Side-chain replacements in a nanobody against a bacterial lyase

The target is a bacterial lyase, or possibly one domain of it: MIKLAHERRLLSTFGFLNAIIGGDVSLAGGASANDNLRRLIALMRDNEVANRDWATMLLSQQSIDTPEVREALLNAMSDMEEIVRAEALLGLAQRDPELALPWAIVALSGDSVSLPVFEAATLIADVALVEHIRPWIEASSGAWVDKFAREAMKACRSGKLTS

The starting nanobody, numbered sequentially along its chain: QVQLVESGGGLVQAGGSLRLSCAASGSIFVIYASGWYRQAPGKERELVAAINRVGTIIYADSVKGRFTISRDNAKNTVYLQMNSLKPEDTAVYYCNFLIKPLEYLDPPPYNYWGKGTPVTVSS

All structures and binding effects described here come from computation rather than measurement.

The first design, R53S+N96F, scores far below the starting nanobody, which remains the reference. In CDR2, Arg53 forms salt bridges with the target's Glu87 and Glu119, while Asn96 in CDR3 rests against target Trp144. Serine has neither arginine's reach nor its charge, and phenylalanine may crowd the tryptophan. The variant cannot be placed reliably, and either replacement could be responsible.

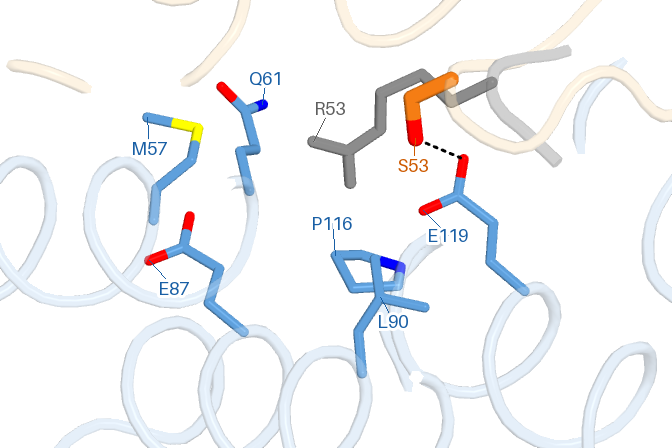
R53S near target Glu87 and Glu119, with the old side chain in gray, the new one in orange and target residues in blue. These views use one predicted model apiece and draw its polar contacts as dashes; the text goes by what most predictions agree on, which may be fewer bonds.

Y104H, in CDR3, ranks worse and is dropped. Tyr104 has no consistent contact with the target, yet with histidine the binding mode becomes uncertain. The contacts do not explain this.

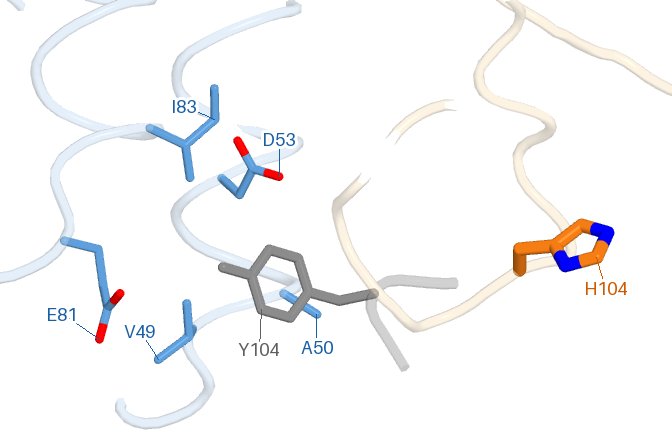
Y104H laid onto the earlier pose, near target Ala50, Asp53 and Ile83.

I28T is predicted to be very helpful and becomes the reference. In CDR1, Ile28 offered only a nonpolar contact with target Ile21. Threonine keeps that contact, lies against target Asn18 and hydrogen-bonds to it. A small side chain with both a methyl and a hydroxyl seems well suited to this mixed surface, even though framework Tyr37 loses touch with target Trp144.

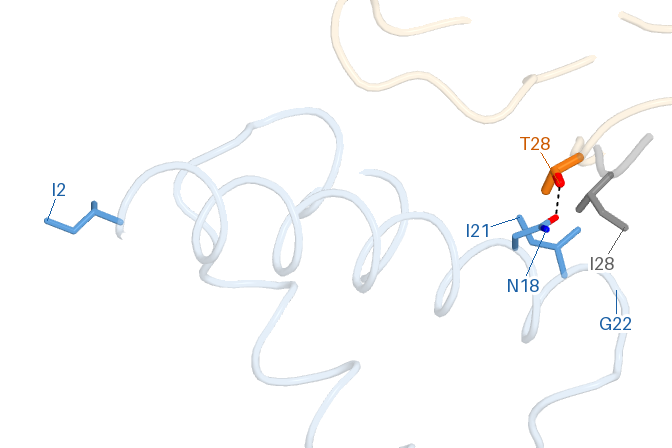
I28T beside target Asn18 and Ile21.

With P101Y, the design scores far below the reference and is discarded. Pro101 in CDR3 only grazes target Trp54; tyrosine finds no lasting partner, and the nanobody shifts on the target. The large ring may be hard to accommodate between the binder's Lys100 and Leu102, which both engage that tryptophan.

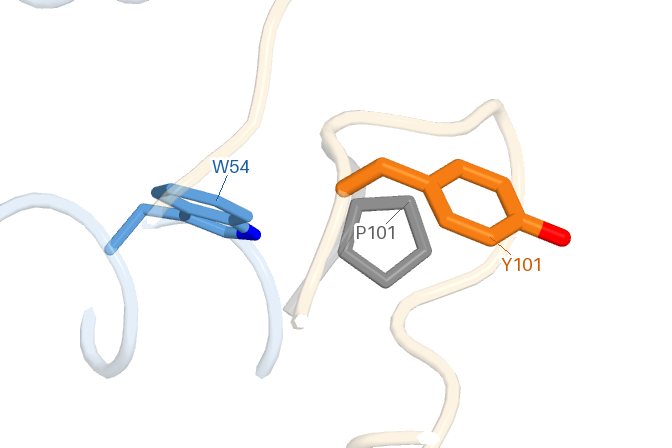
P101Y with target Trp54.

K100N+E103L is expected to hurt badly, so the reference stands. Lys100 pairs its charge with target Asp53 and lays its chain along Trp54 and Met57, whereas the binder's Glu103 just brushes Trp54. No dependable pose emerges for the variant. Short, neutral asparagine cannot do both of lysine's jobs, which is the likelier cause, though the leucine may contribute.

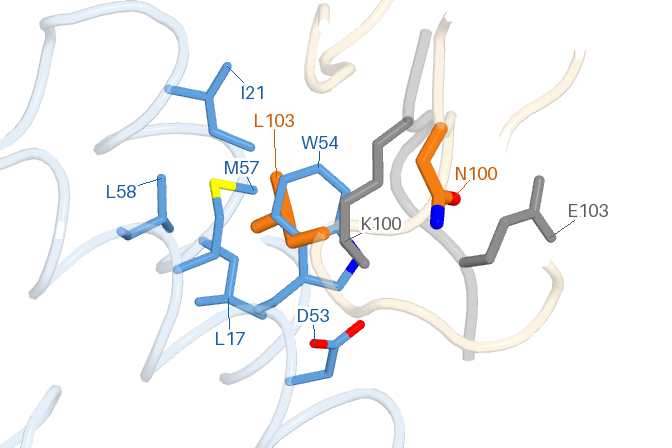
K100N+E103L laid onto the earlier pose, near target Asp53, Trp54 and Met57.

N111E, late in CDR3, ranks better and is carried forward. Asn111 hydrogen-bonded to target Trp144, and the longer glutamate rests against that residue instead. That hydrogen bond appears dispensable, but the contacts give no clear reason for the gain.

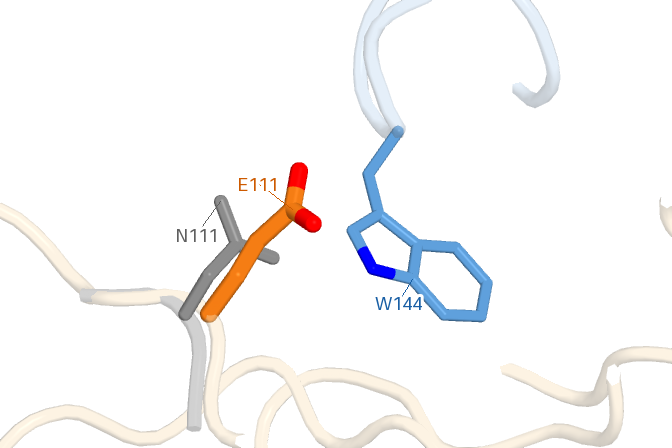
N111E beside target Trp144.

N52L+L102M+E111Q scores below this new reference and is set aside. Asn52 in CDR2 touched target Phe148; leucine also reaches Trp144 and Glu151, but the binder's Thr56 and Ile58 lose their hold on Phe148. Leu102 sits among target Phe14, Leu17, Asn18, Ile21 and Trp54, and methionine keeps all but Ile21. Gln111 meets target Trp144 as glutamate did. Leu52 may gain contacts at its neighbors' expense, although no replacement can be singled out.

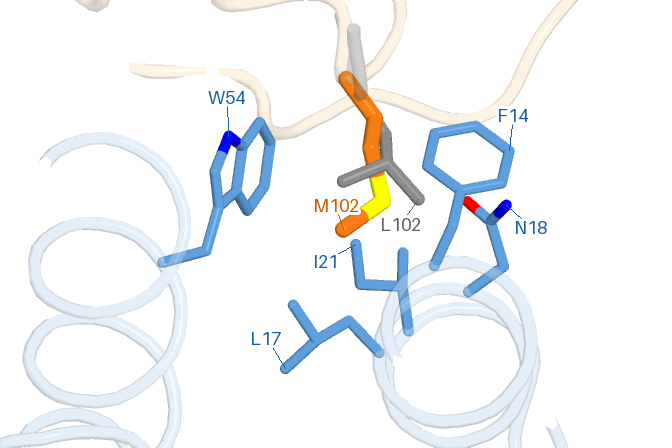
L102M among target Phe14, Leu17, Asn18, Ile21 and Trp54.

V54I+P101D is predicted to be helpful, and both replacements enter the reference. Val54 in CDR2 lies against target Glu119 and Leu123, and isoleucine extends this to Thr122, plausibly filling the site better with its extra carbon. Asp101, like proline, hardly meets target Trp54, so proline is evidently not required there. The binder's Tyr32 also settles against target Glu87. The isoleucine offers the more visible explanation, but it is not tested alone.

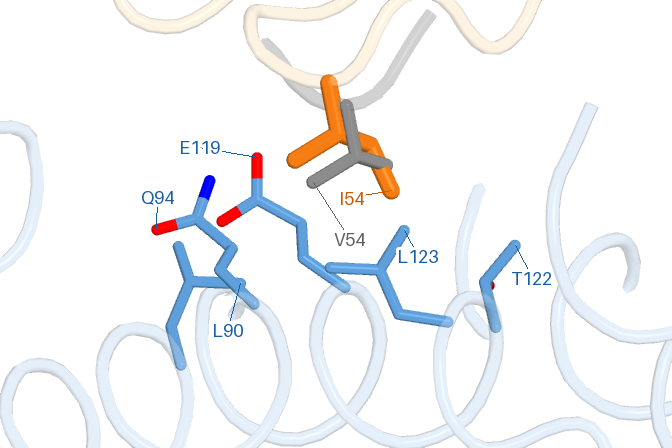
V54I near target Glu119, Thr122 and Leu123.

T28S+G35A+P109L scores above the reference and replaces it. Ser28 keeps the hydrogen bond to target Asn18 while giving up threonine's packing, suggesting that the hydroxyl is what matters. At the end of CDR1, Gly35 scarcely reached target Trp144, and alanine's methyl now sits against it. In CDR3, Leu109 lightly touches target Leu115, where proline had no regular partner. Elsewhere, the binder's Tyr37 gains a hydrogen bond to target Lys147, Lys100 lies closer along target Asp53, and Pro108 meets target Ile83. The credit belongs to the set.

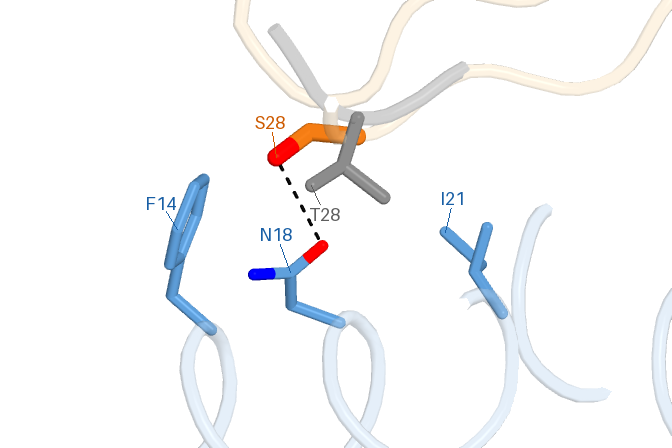
T28S near target Phe14, Asn18 and Ile21.

R53Q+L98S+E111R ranks far worse, and none of it is kept. Glutamine removes the charge with which Arg53 bridges target Glu87 and Glu119. Leu98 and Glu111 both lean on target Trp144; serine offers the ring much less nonpolar surface, and arginine reverses the charge at 111. With two sites disturbed and no trustworthy pose, the loss cannot be apportioned.

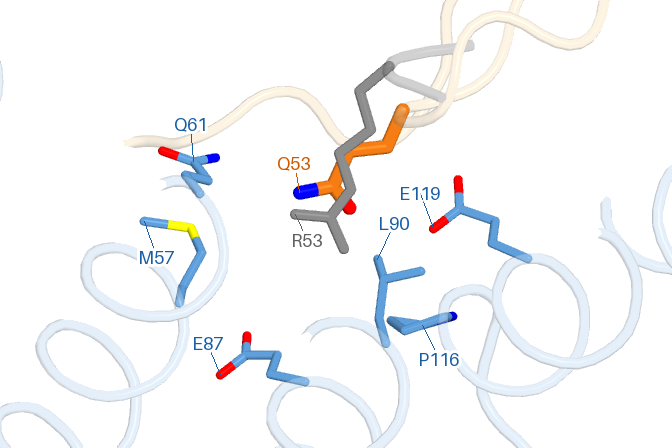
R53Q near target Glu87 and Glu119.

For Y32P+A33V in CDR1, the prediction is strongly harmful, leaving the reference unchanged. Tyr32 lies against target Glu87 and hydrogen-bonds to it, while proline, lacking a hydroxyl, only skims Met57 and Glu119. Val33 adds target Phe148 to alanine's Trp144 contact, but the pose moves. The binder's Ser28 trades its bond to Asn18 for bonds to the target backbone at Ile21, Phe29 comes against Ile21, and Val30 leaves Ile21 and Trp54. Proline's backbone constraint or valine's bulk could be displacing the loop.

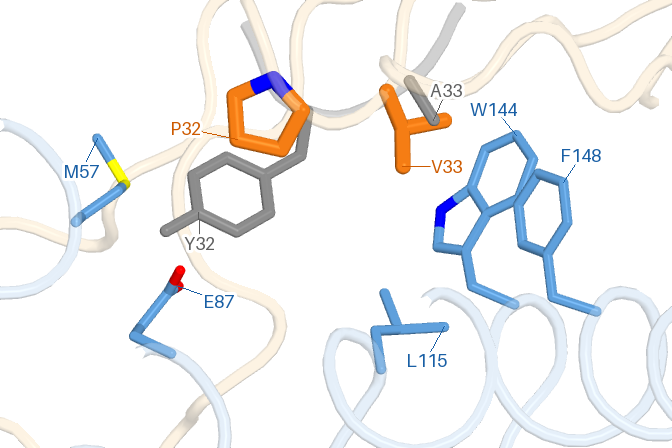
Y32P+A33V near target Met57, Glu87, Trp144 and Phe148.

L105T is predicted to be harmless, ranking about level with the reference, and is not adopted. Leucine and threonine at this CDR3 position both touch the target's Ala50, a contact that apparently needs no large hydrophobic group.

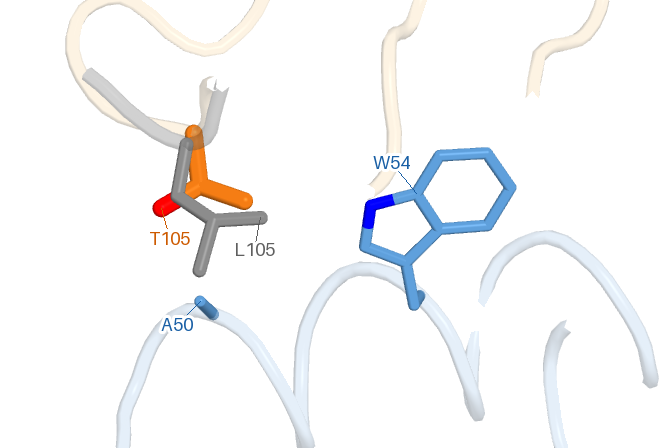
L105T near target Ala50 and Trp54.

I54R scores far below the reference and is rejected. Ile54 nestles among target Leu90, Glu119, Thr122 and Leu123. Arginine might seem a match for the glutamate, but the variant has no well-defined placement. The leucine-lined site probably prefers a compact nonpolar group such as valine or isoleucine, and the binder's Arg53 already pairs with Glu119.

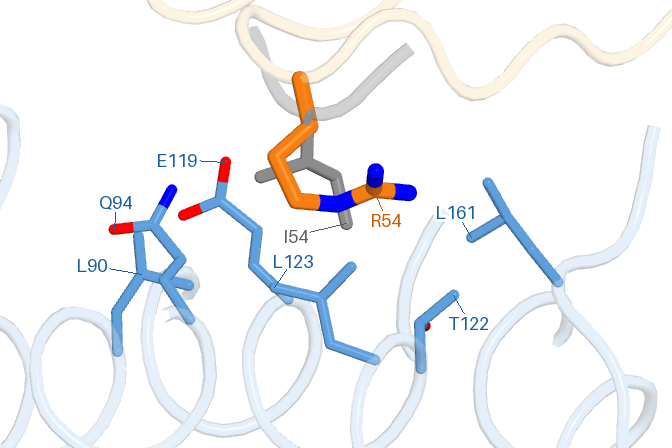
I54R laid onto the earlier pose, among target Leu90, Glu119, Thr122 and Leu123.

R53Y+T56Q+E103Y is expected to hurt substantially and is not retained. Tyr53 rests on target Gln61 in place of arginine's salt bridges to Glu87 and Glu119. Gln56 leaves threonine's partners, target Phe148 and Glu151, for Glu119 and Thr122, while Tyr103 touches target Phe14 as glutamate did. The binder's Lys100 now pairs with Glu87 and loses its packing against Asp53, Tyr32 meets target Met57, and Asn52 meets Glu119. This rearrangement fits the idea that Arg53 holds CDR2 in position, though arginine is never replaced alone.

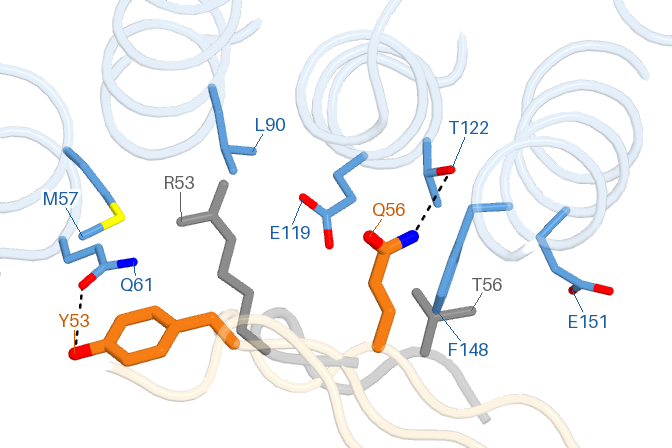
R53Y+T56Q near target Gln61, Glu119, Thr122, Phe148 and Glu151.

F29Y ranks about the same as the reference, which stays. Phe29 in CDR1 makes only glancing contact with target Ile21, and tyrosine adds an equally faint one with Trp54. Its hydroxyl finds no bonding partner on the target.

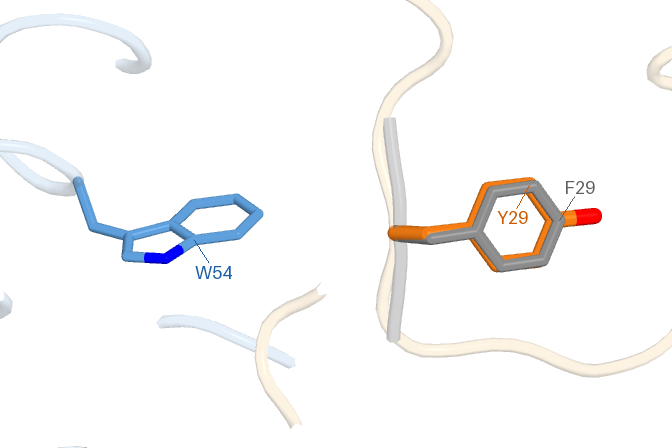
F29Y with target Trp54.

The best design overall carries I28S+G35A+V54I+P101D+P109L+N111E, scores far above the start and has a confidently predicted interface: QVQLVESGGGLVQAGGSLRLSCAASGSSFVIYASAWYRQAPGKERELVAAINRIGTIIYADSVKGRFTISRDNAKNTVYLQMNSLKPEDTAVYYCNFLIKDLEYLDPPLYEYWGKGTPVTVSS

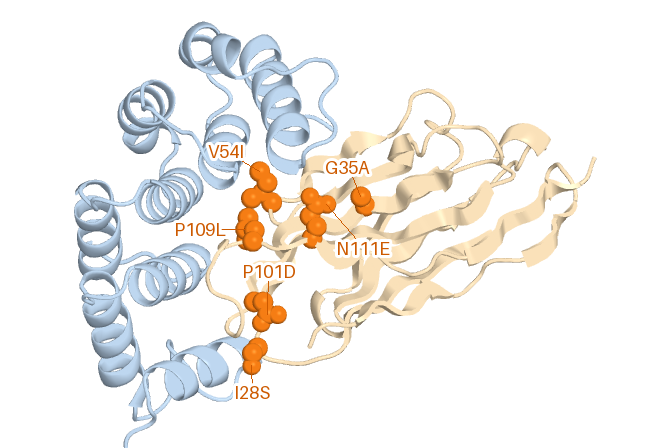
The final complex, with the target in pale blue, the nanobody in pale orange and side chains that differ from the start as orange spheres.

For this target, the predictions favor positive charges facing its acidic residues: Arg53 toward Glu87 and Glu119, and Lys100 toward Asp53. They also favor hydroxyl groups, with serine or threonine at binder position 28 bonding to target Asn18, and Tyr32 to Glu87. The clearest single-replacement gain comes from introducing the hydroxyl at 28.

Close packing carries the rest of the modelled interface. Binder position 54 suits a compact, branched hydrophobe against target Leu90 and Leu123, while Val30 and Leu102 cover the patch around target Ile21 and Trp54. The binder's Ala33, Ala35, Ala50, Asn96, Leu98 and Glu111 surround target Trp144, with glutamate preferred to asparagine at 111, and its Asn52, Thr56 and Ile58 hold target Phe148. Binder positions 29 and 105 tolerate the replacements tried. The predictions argue against arginine at 54, tyrosine at 101 and histidine at 104 and, less certainly because other replacements came with them, against giving up Tyr32, Arg53 or Lys100.